Side-chain requirements for a nanobody against a Sulfitobacter STAS/SEC14 protein

The target was a STAS/SEC14 domain-containing protein from Sulfitobacter, or possibly a single domain of it. Its modelled binding site combined a helical surface with neighbouring loops and strands.

The target sequence was: MIAIEELAPQTLRLHLTGNIAATDLDVLEARLDPYLADEGSVNAVIELSEPSQMDCPTAENAVSQRLLAQLDKLGRVAIVGGQDALPDFVQALDAIMPPGQLGHFDLSEWQTAQHFASGPH

The starting nanobody, numbered sequentially along its chain, was: QVQLQESGGGLVQAGGSLRLSCAASGSTSNIFFMGWYRQAPGKEREQVAGIFSGGWTHYADSVKGRFTISRDNDTVYLQMNSLKPEDTAVYYCAAKPRVDSWYSLRNHYWGQGTQVTVSS

Computed backbone of the complex, before any changes:
Amino acid sequence: MIAIEELAPQTLRLHLTGNIAATDLDVLEARLDPYLADEGSVNAVIELSEPSQMDCPTAENAVSQRLLAQLDKLGRVAIVGGQDALPDFVQALDAIMPPGQLGHFDLSEWQTAQHFASGPH
Amino acid sequence: QVQLQESGGGLVQAGGSLRLSCAASGSTSNIFFMGWYRQAPGKEREQVAGIFSGGWTHYADSVKGRFTISRDNDTVYLQMNSLKPEDTAVYYCAAKPRVDSWYSLRNHYWGQGTQVTVSS
């Protein structure tokens, strides 16, 4: 499930929980399209709550591939979650994004995460 | 400690093909991602293609359908077909290891680059 809200102009909050379905990705894509029109950009704070599709994308995991492809269109991304584990999906996103565009924060650092995502490109 | 050695660059006519190779050595058992980036004069370095340890491939929109990335153990290949003058750049191999924690995330390891020149 993906819950989506606008935190600020050009900055979204994405809350990823449990299983991510193809319909969640349809909604996310539709929400991103207006920001990306005319070579625009949008940033995100992504909160992770144990989603099951956070493994490394494989040829057989079309949902994870599609999610990664959508998130790669974002400008700055702040991941909010626990620091003891690093999901393979997040490592994949870090590998394909430009250096310095992805940051990680714990829940106590929410305001810092929002500032990171809303900062300049 | 990963070292990357590129080969296969050169001069080719528009519409032609080239195949780039990148061999990884050193501490390679932990490589999670390998890929190709390029930098044209006066432009920022951009991703061209990447391949993950799980076999998933990712391509820039500008090369989809023309370029194919593949991997054999610790060597990655970029087959470049239907080349255009706009593909002229220095092509860099990159790699990232898998890590256990956010604190351990590293920037890419980079190769030295190989020149690709596409004449019109």

All structures and binding outcomes described here were computed, and none was measured. A script chose the mutations and applied them to the best design so far, termed the template. Residues belong to the nanobody unless identified as the target's.

The first mutant combined Phe33 to Leu in CDR1 with Pro97 to Gly in CDR3. Phe33 had rested against target Ala95, while Pro97 only grazed target Gln91. Relative to the starting design, the mutant was predicted to bind far more weakly. It could not be placed reliably on the target. A smaller side chain at 33 or a more flexible CDR3 may have been responsible.

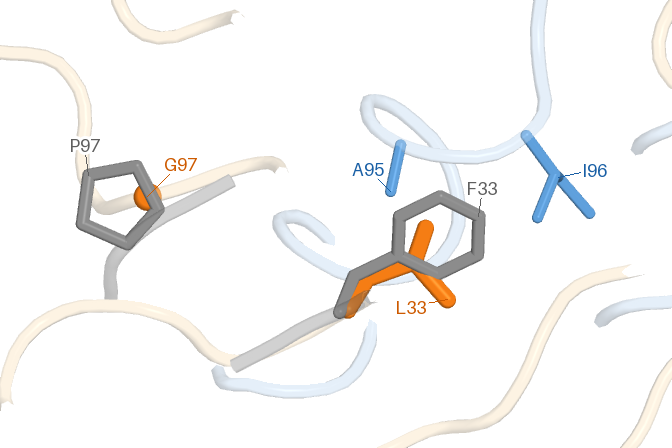
Phe33 to Leu and Pro97 to Gly are overlaid on the template's pose, with old side chains gray, new ones orange, and target Ala95 and Ile96 blue. Each close-up shows one of several predicted models, with close polar atoms joined by dashes; the discussion ignores those that don't recur across predictions.

Trp56 to Met in CDR2 was paired with His108 to Gln in CDR3. Trp56 had lain against target Gln65 and Leu68, and His108 had hydrogen-bonded to the backbone of target Ala95. Introducing the pair improved predicted binding, and this mutant became the template. Met56 kept both partners, whereas Gln108 made no lasting contact. Phe33 gained target Ile96, and framework Tyr37 lost its hydrogen bond to the backbone of target Ala95. These mixed changes did not clearly explain the gain.

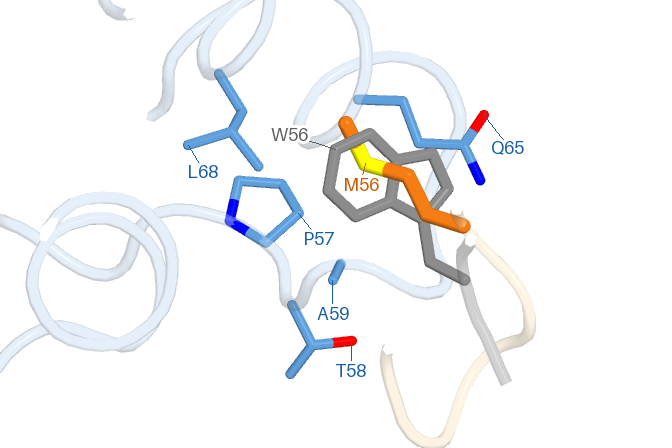
Trp56 to Met is shown with target Gln65 and Leu68.

His58 to Tyr in CDR2 came with Val99 to Arg in CDR3. His58 had hydrogen-bonded to target Asp72 and touched target Ile96, and the Val99 backbone had bonded to target Gln91. The mutations made the nanobody a much poorer predicted binder. No dependable complex emerged, perhaps because one of the larger side chains did not fit.

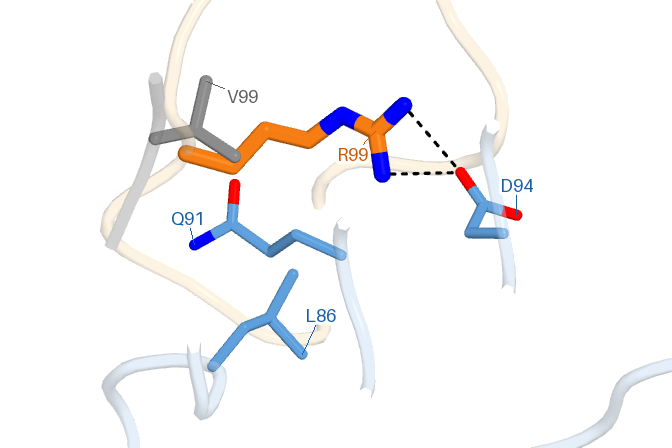
Val99 to Arg is shown with target Leu86, Gln91 and Asp94.

Arg98 to Glu and Trp102 to Phe both altered CDR3. Arg98 had formed a salt bridge with target Asp88, and Trp102 had nestled among target Ile79, Leu86, Val90 and His104. Against the template, predicted binding was far weaker. The binding mode was uncertain, but charge repulsion and a smaller ring on a largely hydrophobic patch were both plausible causes.

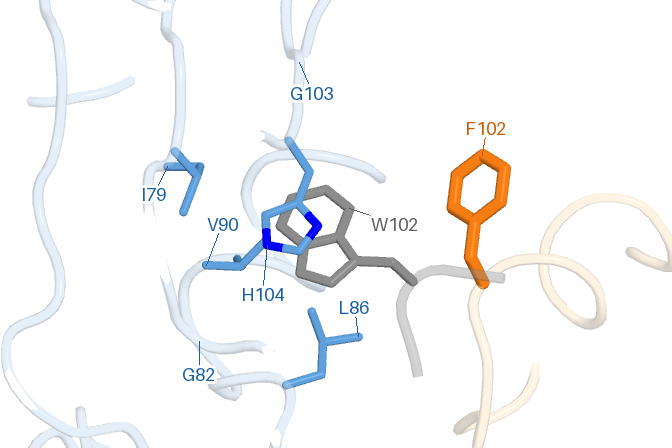
Trp102 to Phe is overlaid on the template's pose near target Ile79, Leu86, Val90 and His104.

The next mutant carried Phe32 to Leu in CDR1 and Asp100 to Thr in CDR3. Phe32 had contacted target Gln91 and Ala92, while Asp100 brushed target Leu86. Their introduction brought an improvement in computed binding, and both were carried forward. Leu32 retained only target Gln91, and Thr100 remained peripheral. Elsewhere, Lys96 settled against target Asp94, Arg98 added a salt bridge to target Glu60, and Trp102 bonded to the backbone of target Ala85. Removing a negative charge near an acidic surface may have helped CDR3 settle, although neither mutation was tested alone.

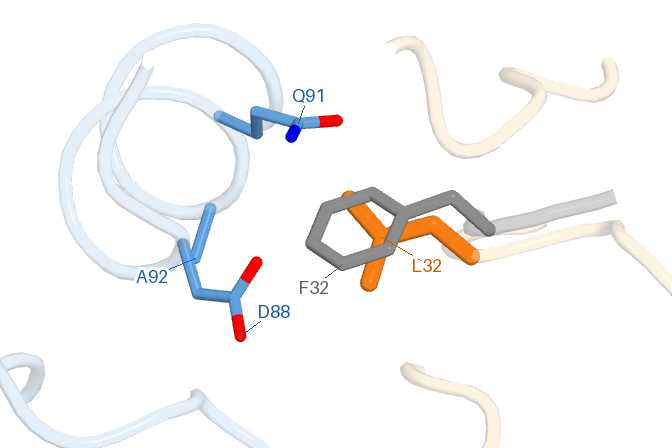
Phe32 to Leu is shown with target Asp88, Gln91 and Ala92.

Trp102 to Ile was combined with Arg106 to Lys, also in CDR3. Trp102 had covered the hydrophobic patch, while Arg106 had a salt bridge to target Asp94 and a hydrogen bond to the backbone of target Leu102. The pair made the nanobody bind worse in the model. Ile102 reached only target His104, and Lys106 kept only the salt bridge. Isoleucine lacks the breadth of an indole and lysine offers fewer hydrogen bonds than arginine, so either could have contributed.

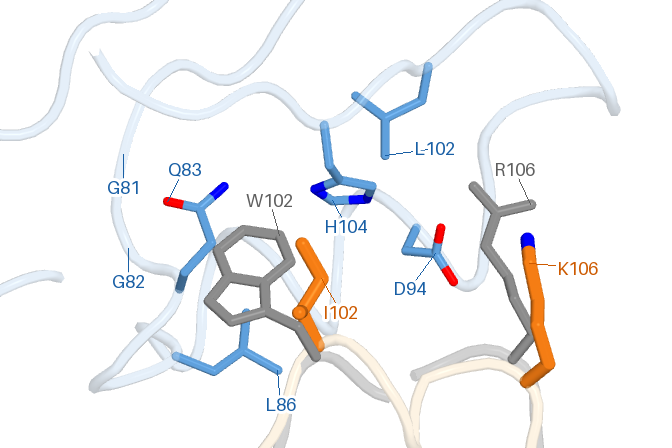
Trp102 to Ile and Arg106 to Lys are shown with target Leu86, Asp94, Leu102 and His104.

Leu32 to Phe, Pro97 to Arg and Arg106 to Lys were then applied together. Leu32 and, marginally, Pro97 had touched target Gln91, and Arg106 had engaged target Asp94 and Leu102. Compared with the template, this mutant was expected to bind far more weakly. It had no well-defined position on the target. Since Phe32 and Lys106 had each appeared in defined complexes, suspicion fell on the change at 97.

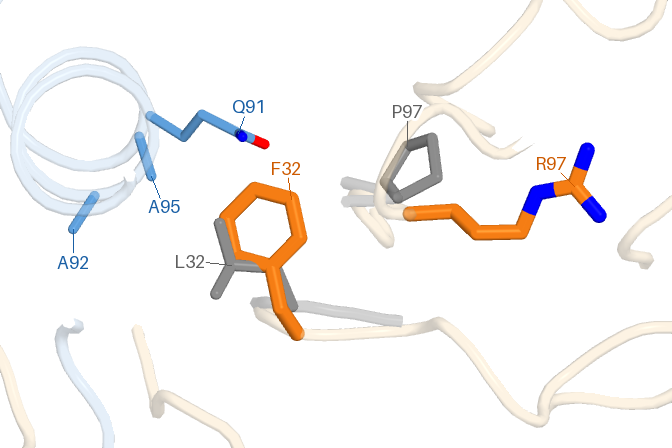
Leu32 to Phe and Pro97 to Arg are overlaid on the template's pose near target Gln91, Ala92 and Ala95.

Another mutant joined Leu32 to Phe with Pro97 to Glu and Thr100 to Ser. The first two positions had faced target Gln91, and Thr100 had skimmed target Leu86. The result was a large decline in predicted binding. The new residues kept the same contacts, but the salt bridges from Arg98 to target Glu60 and from Arg106 to target Asp94 disappeared. Proline may have mattered for holding the loop in shape, and the added acid may also have been unwelcome.

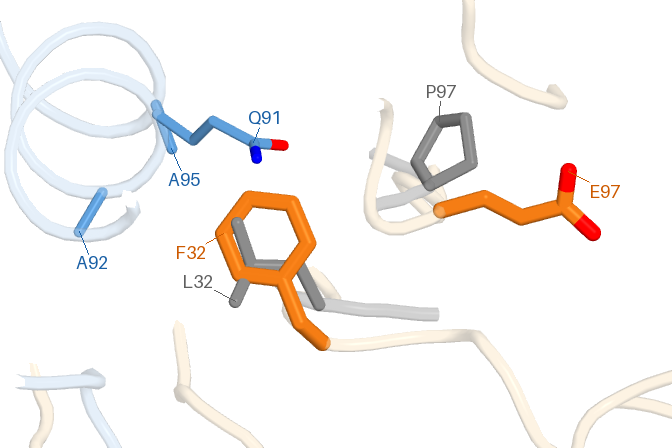
Leu32 to Phe and Pro97 to Glu are shown with target Gln91, Ala92 and Ala95.

Lys96 to Arg, Pro97 to Ser and Thr100 to Tyr all lay in CDR3. Lys96 had formed a salt bridge with target Asp94 and touched target Ala95, while the other two made only glancing contacts. These mutations left the nanobody a far worse predicted binder, without a reliable pose. Loss of the proline again accompanied a large decline, although added bulk at 96 or 100 could also have explained it.

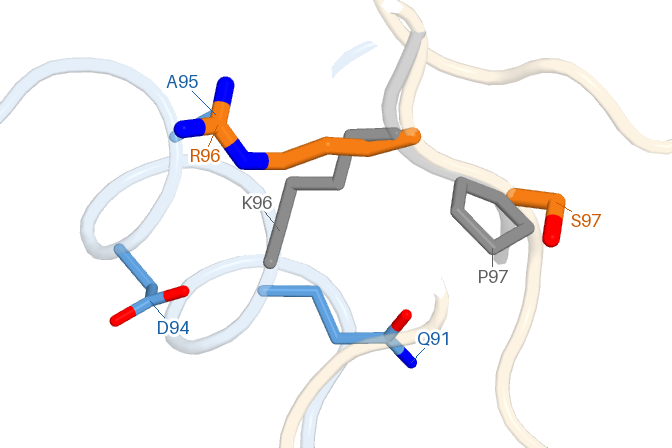
Lys96 to Arg and Pro97 to Ser are overlaid on the template's pose near target Gln91, Asp94 and Ala95.

Val99 to Met was paired with Trp102 to Leu. Val99 had bonded through its backbone to target Gln91, and Trp102 had spanned the patch around target Leu86. Beside the template, the mutant was far weaker in computed binding. Its placement was unresolved, but leucine could presumably replace neither the surface nor the hydrogen-bond donor of the indole.

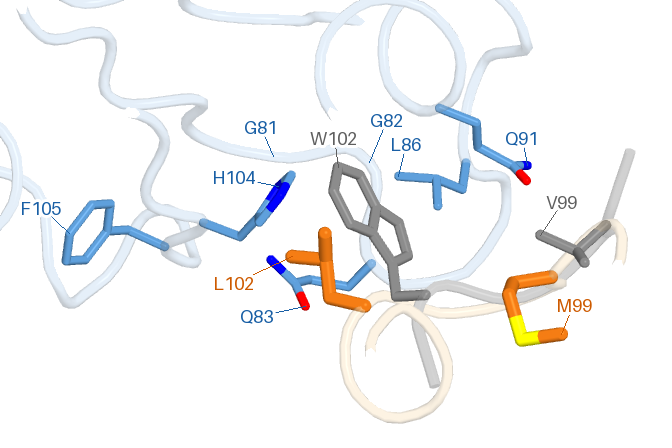
Trp102 to Leu and Val99 to Met are shown with target Leu86, Gln91 and His104.

Met56 to Trp came with Arg106 to His. Met56 had leaned on target Gln65 and Leu68, and Arg106 had held target Asp94 and Leu102. Introducing them produced no appreciable shift in predicted binding, and the template was retained. Trp56 met the same partners, His106 hydrogen-bonded to target Asp94, and Leu105 gained target Val90. Both positions appeared to allow some variation, unless opposing effects had cancelled.

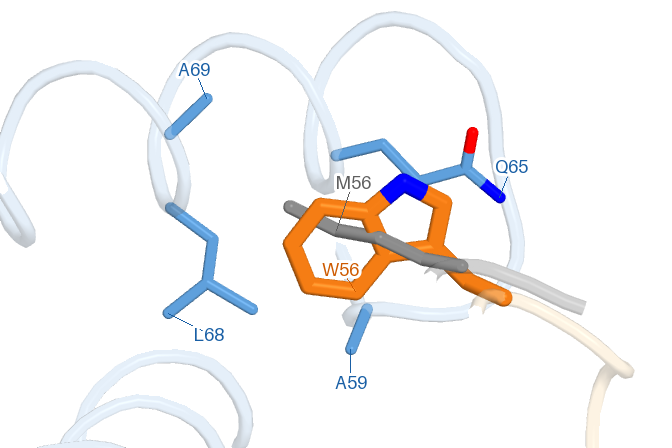
Met56 to Trp is shown with target Gln65 and Leu68.

His58 to Arg, Arg106 to His and Asn107 to Arg followed. His58 had contacted target Asp72 and Ile96, Arg106 had paired with target Asp94, and Asn107 in CDR3 had no persistent partner. Together they made the nanobody a better predicted binder, and it became the template. Arg58 formed a salt bridge with target Asp72 while still touching target Ile96. His106 hydrogen-bonded to and lay against target Asp94, Leu105 again reached target Val90, and Arg107 made no stable contact. The new salt bridge was a likely contributor, though its effect was not isolated.

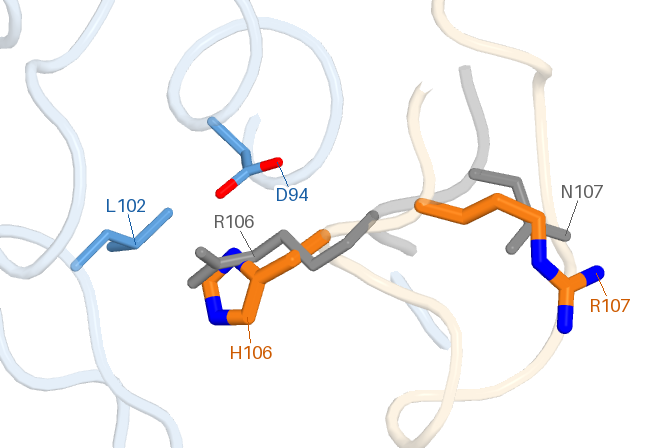
Arg106 to His and Asn107 to Arg are shown with target Asp94 and Leu102.

Arg98 to Asn, Val99 to Ile and Thr100 to Ile changed consecutive residues that had met target Asp88, Gln91 and, faintly, Leu86, respectively. Relative to the new template, the mutant was predicted to bind much more weakly. No trustworthy arrangement was found. Asparagine could not preserve the salt bridge to target Asp88, which may have accounted for part of the loss.

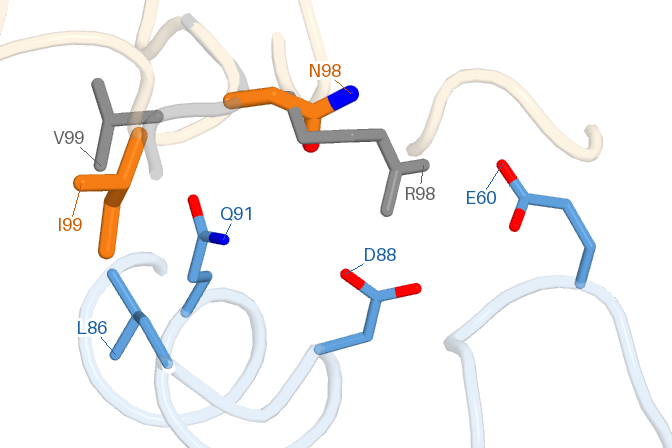
Val99 to Ile and Arg98 to Asn are overlaid on the template's pose near target Glu60, Leu86, Asp88 and Gln91.

Phe52 to Ile in CDR2 was combined with Lys96 to His. Phe52 had sat among target Leu68, Ala92, Ala95 and Ile96, and Lys96 had contacted target Gln91, Asp94 and Ala95. With these mutations came a steep decline in modelled binding. Ile52 kept only target Ala92, His96 had no consistent partner, and the nanobody shifted, separating Trp102 from target Ile79. Losing the ring, the salt bridge or both had probably unseated it.

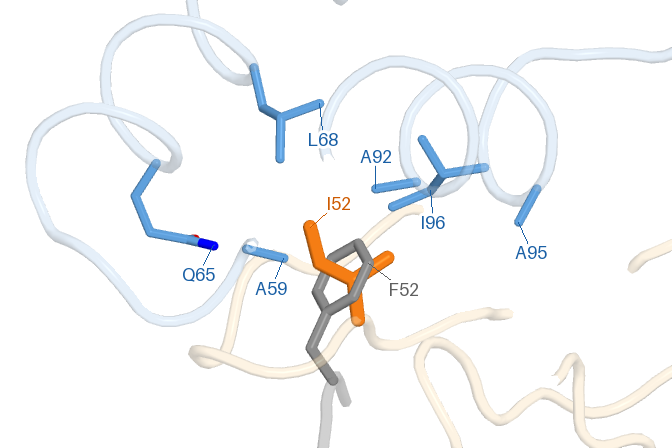
Phe52 to Ile is shown with target Leu68, Ala92, Ala95 and Ile96.

Phe52 to Tyr was tried with Ser101 to Ala in CDR3. Phe52 had occupied that same nonpolar helical surface, and Ser101 had scarcely reached target Leu86. The pair made predicted binding far worse, and no convincing complex formed. Burying a hydroxyl among nonpolar groups may have been costly, or the serine may have supported the loop.

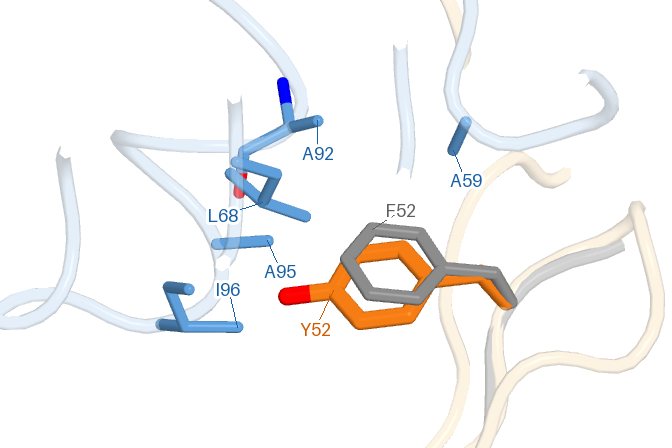
Phe52 to Tyr is overlaid on the template's pose near target Leu68, Ala92, Ala95 and Ile96.

Lys96 to Phe, Val99 to Tyr and Trp102 to Ser were introduced together. Lys96 and Val99 had engaged target Asp94 and Gln91, and Trp102 by now also reached target Leu48 and Gly82. Against the template, expected binding was far weaker. The pose was indeterminate, but serine would probably have left the hydrophobic patch uncovered, whatever the two new rings did.

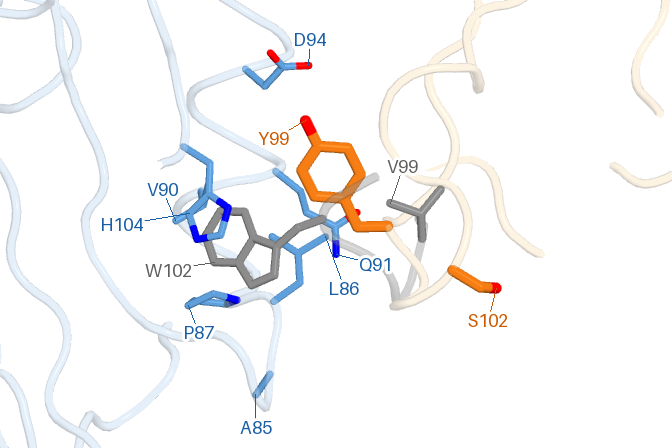
Trp102 to Ser and Val99 to Tyr are overlaid on the template's pose near target Leu86, Val90, Gln91 and His104.

Met56 to Leu and Lys96 to Asn accompanied Leu105 to Phe in CDR3. Met56 had touched target Gln65 and Leu68, Lys96 had paired with target Asp94, and Leu105 had contacted target Leu86, Val90, Gln91 and Asp94. Introducing all three left predicted binding about the same, so the template stood. Leu56 met target Pro57, Thr58 and Gln65, Asn96 merely grazed target Ala95, and Phe105 extended to target Leu102 and His104. The Lys96 salt bridge thus seemed dispensable here, possibly because new packing compensated.

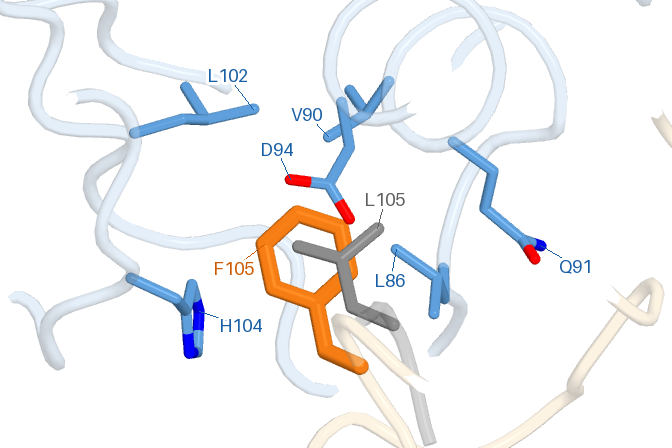
Leu105 to Phe is shown with target Leu86, Val90, Asp94, Leu102 and His104.

Leu32 to Phe, Phe52 to Trp and Trp102 to Ile altered residues that had contacted target Gln91, the nonpolar helical surface and the hydrophobic patch, respectively. They made the nanobody a much worse binder in the model. Phe32 added target Asp88 and Ala92, Trp52 lost target Ala95, and Ile102 touched only target Gln83, Leu86 and His104. His106 also lost its hydrogen bond to target Asp94. Larger rings elsewhere apparently did not make up for the indole at 102, and may have carried costs of their own.

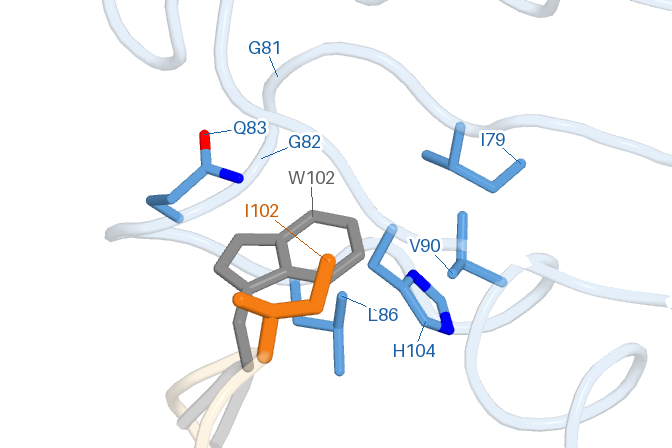
Trp102 to Ile is shown with target Ile79, Gln83, Leu86, Val90 and His104.

The best design overall carried Phe32 to Leu, Trp56 to Met, His58 to Arg, Asp100 to Thr, Arg106 to His, Asn107 to Arg and His108 to Gln. It was predicted to bind far better than the starting nanobody, and its interface was modelled with confidence.

Its sequence was: QVQLQESGGGLVQAGGSLRLSCAASGSTSNILFMGWYRQAPGKEREQVAGIFSGGMTRYADSVKGRFTISRDNDTVYLQMNSLKPEDTAVYYCAAKPRVTSWYSLHRQYWGQGTQVTVSS

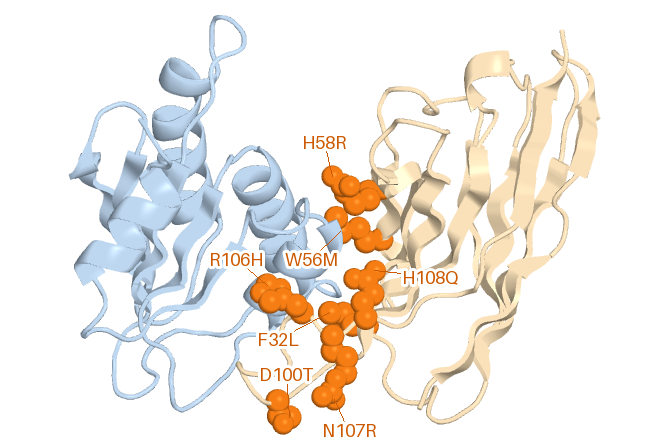
The whole final complex is shown with the target pale blue, the nanobody pale orange, and side chains that differ from the start as orange spheres.

Taken together, the predictions favoured two aromatic anchors. Trp102 covered target Leu48, Ile79, Leu86, Pro87, Val90 and His104 and hydrogen-bonded to the backbone of target Gly82 and Ala85. Phe52, alongside Phe33, covered the helical surface around target Ala95 and Ile96. Around these anchors, the favoured side chains complemented the target's acids: Arg58 for target Asp72, Arg98 for target Asp88, and Lys96 with His or Arg at 106 for target Asp94. Hydrophobic residues of differing size appeared acceptable at 56 and 105.

The predictions disfavoured every mutant that replaced Trp102, Phe52, Pro97, Arg98 or Val99, even conservatively, as well as the one that replaced Phe33. Pro97 and Val99 offered little side-chain contact and may instead have shaped CDR3. Because mutations always came in combination, these assignments remained inferences, but they favoured preserving the anchors and the loop, avoiding added negative charge, and exploring changes at the edge of the interface.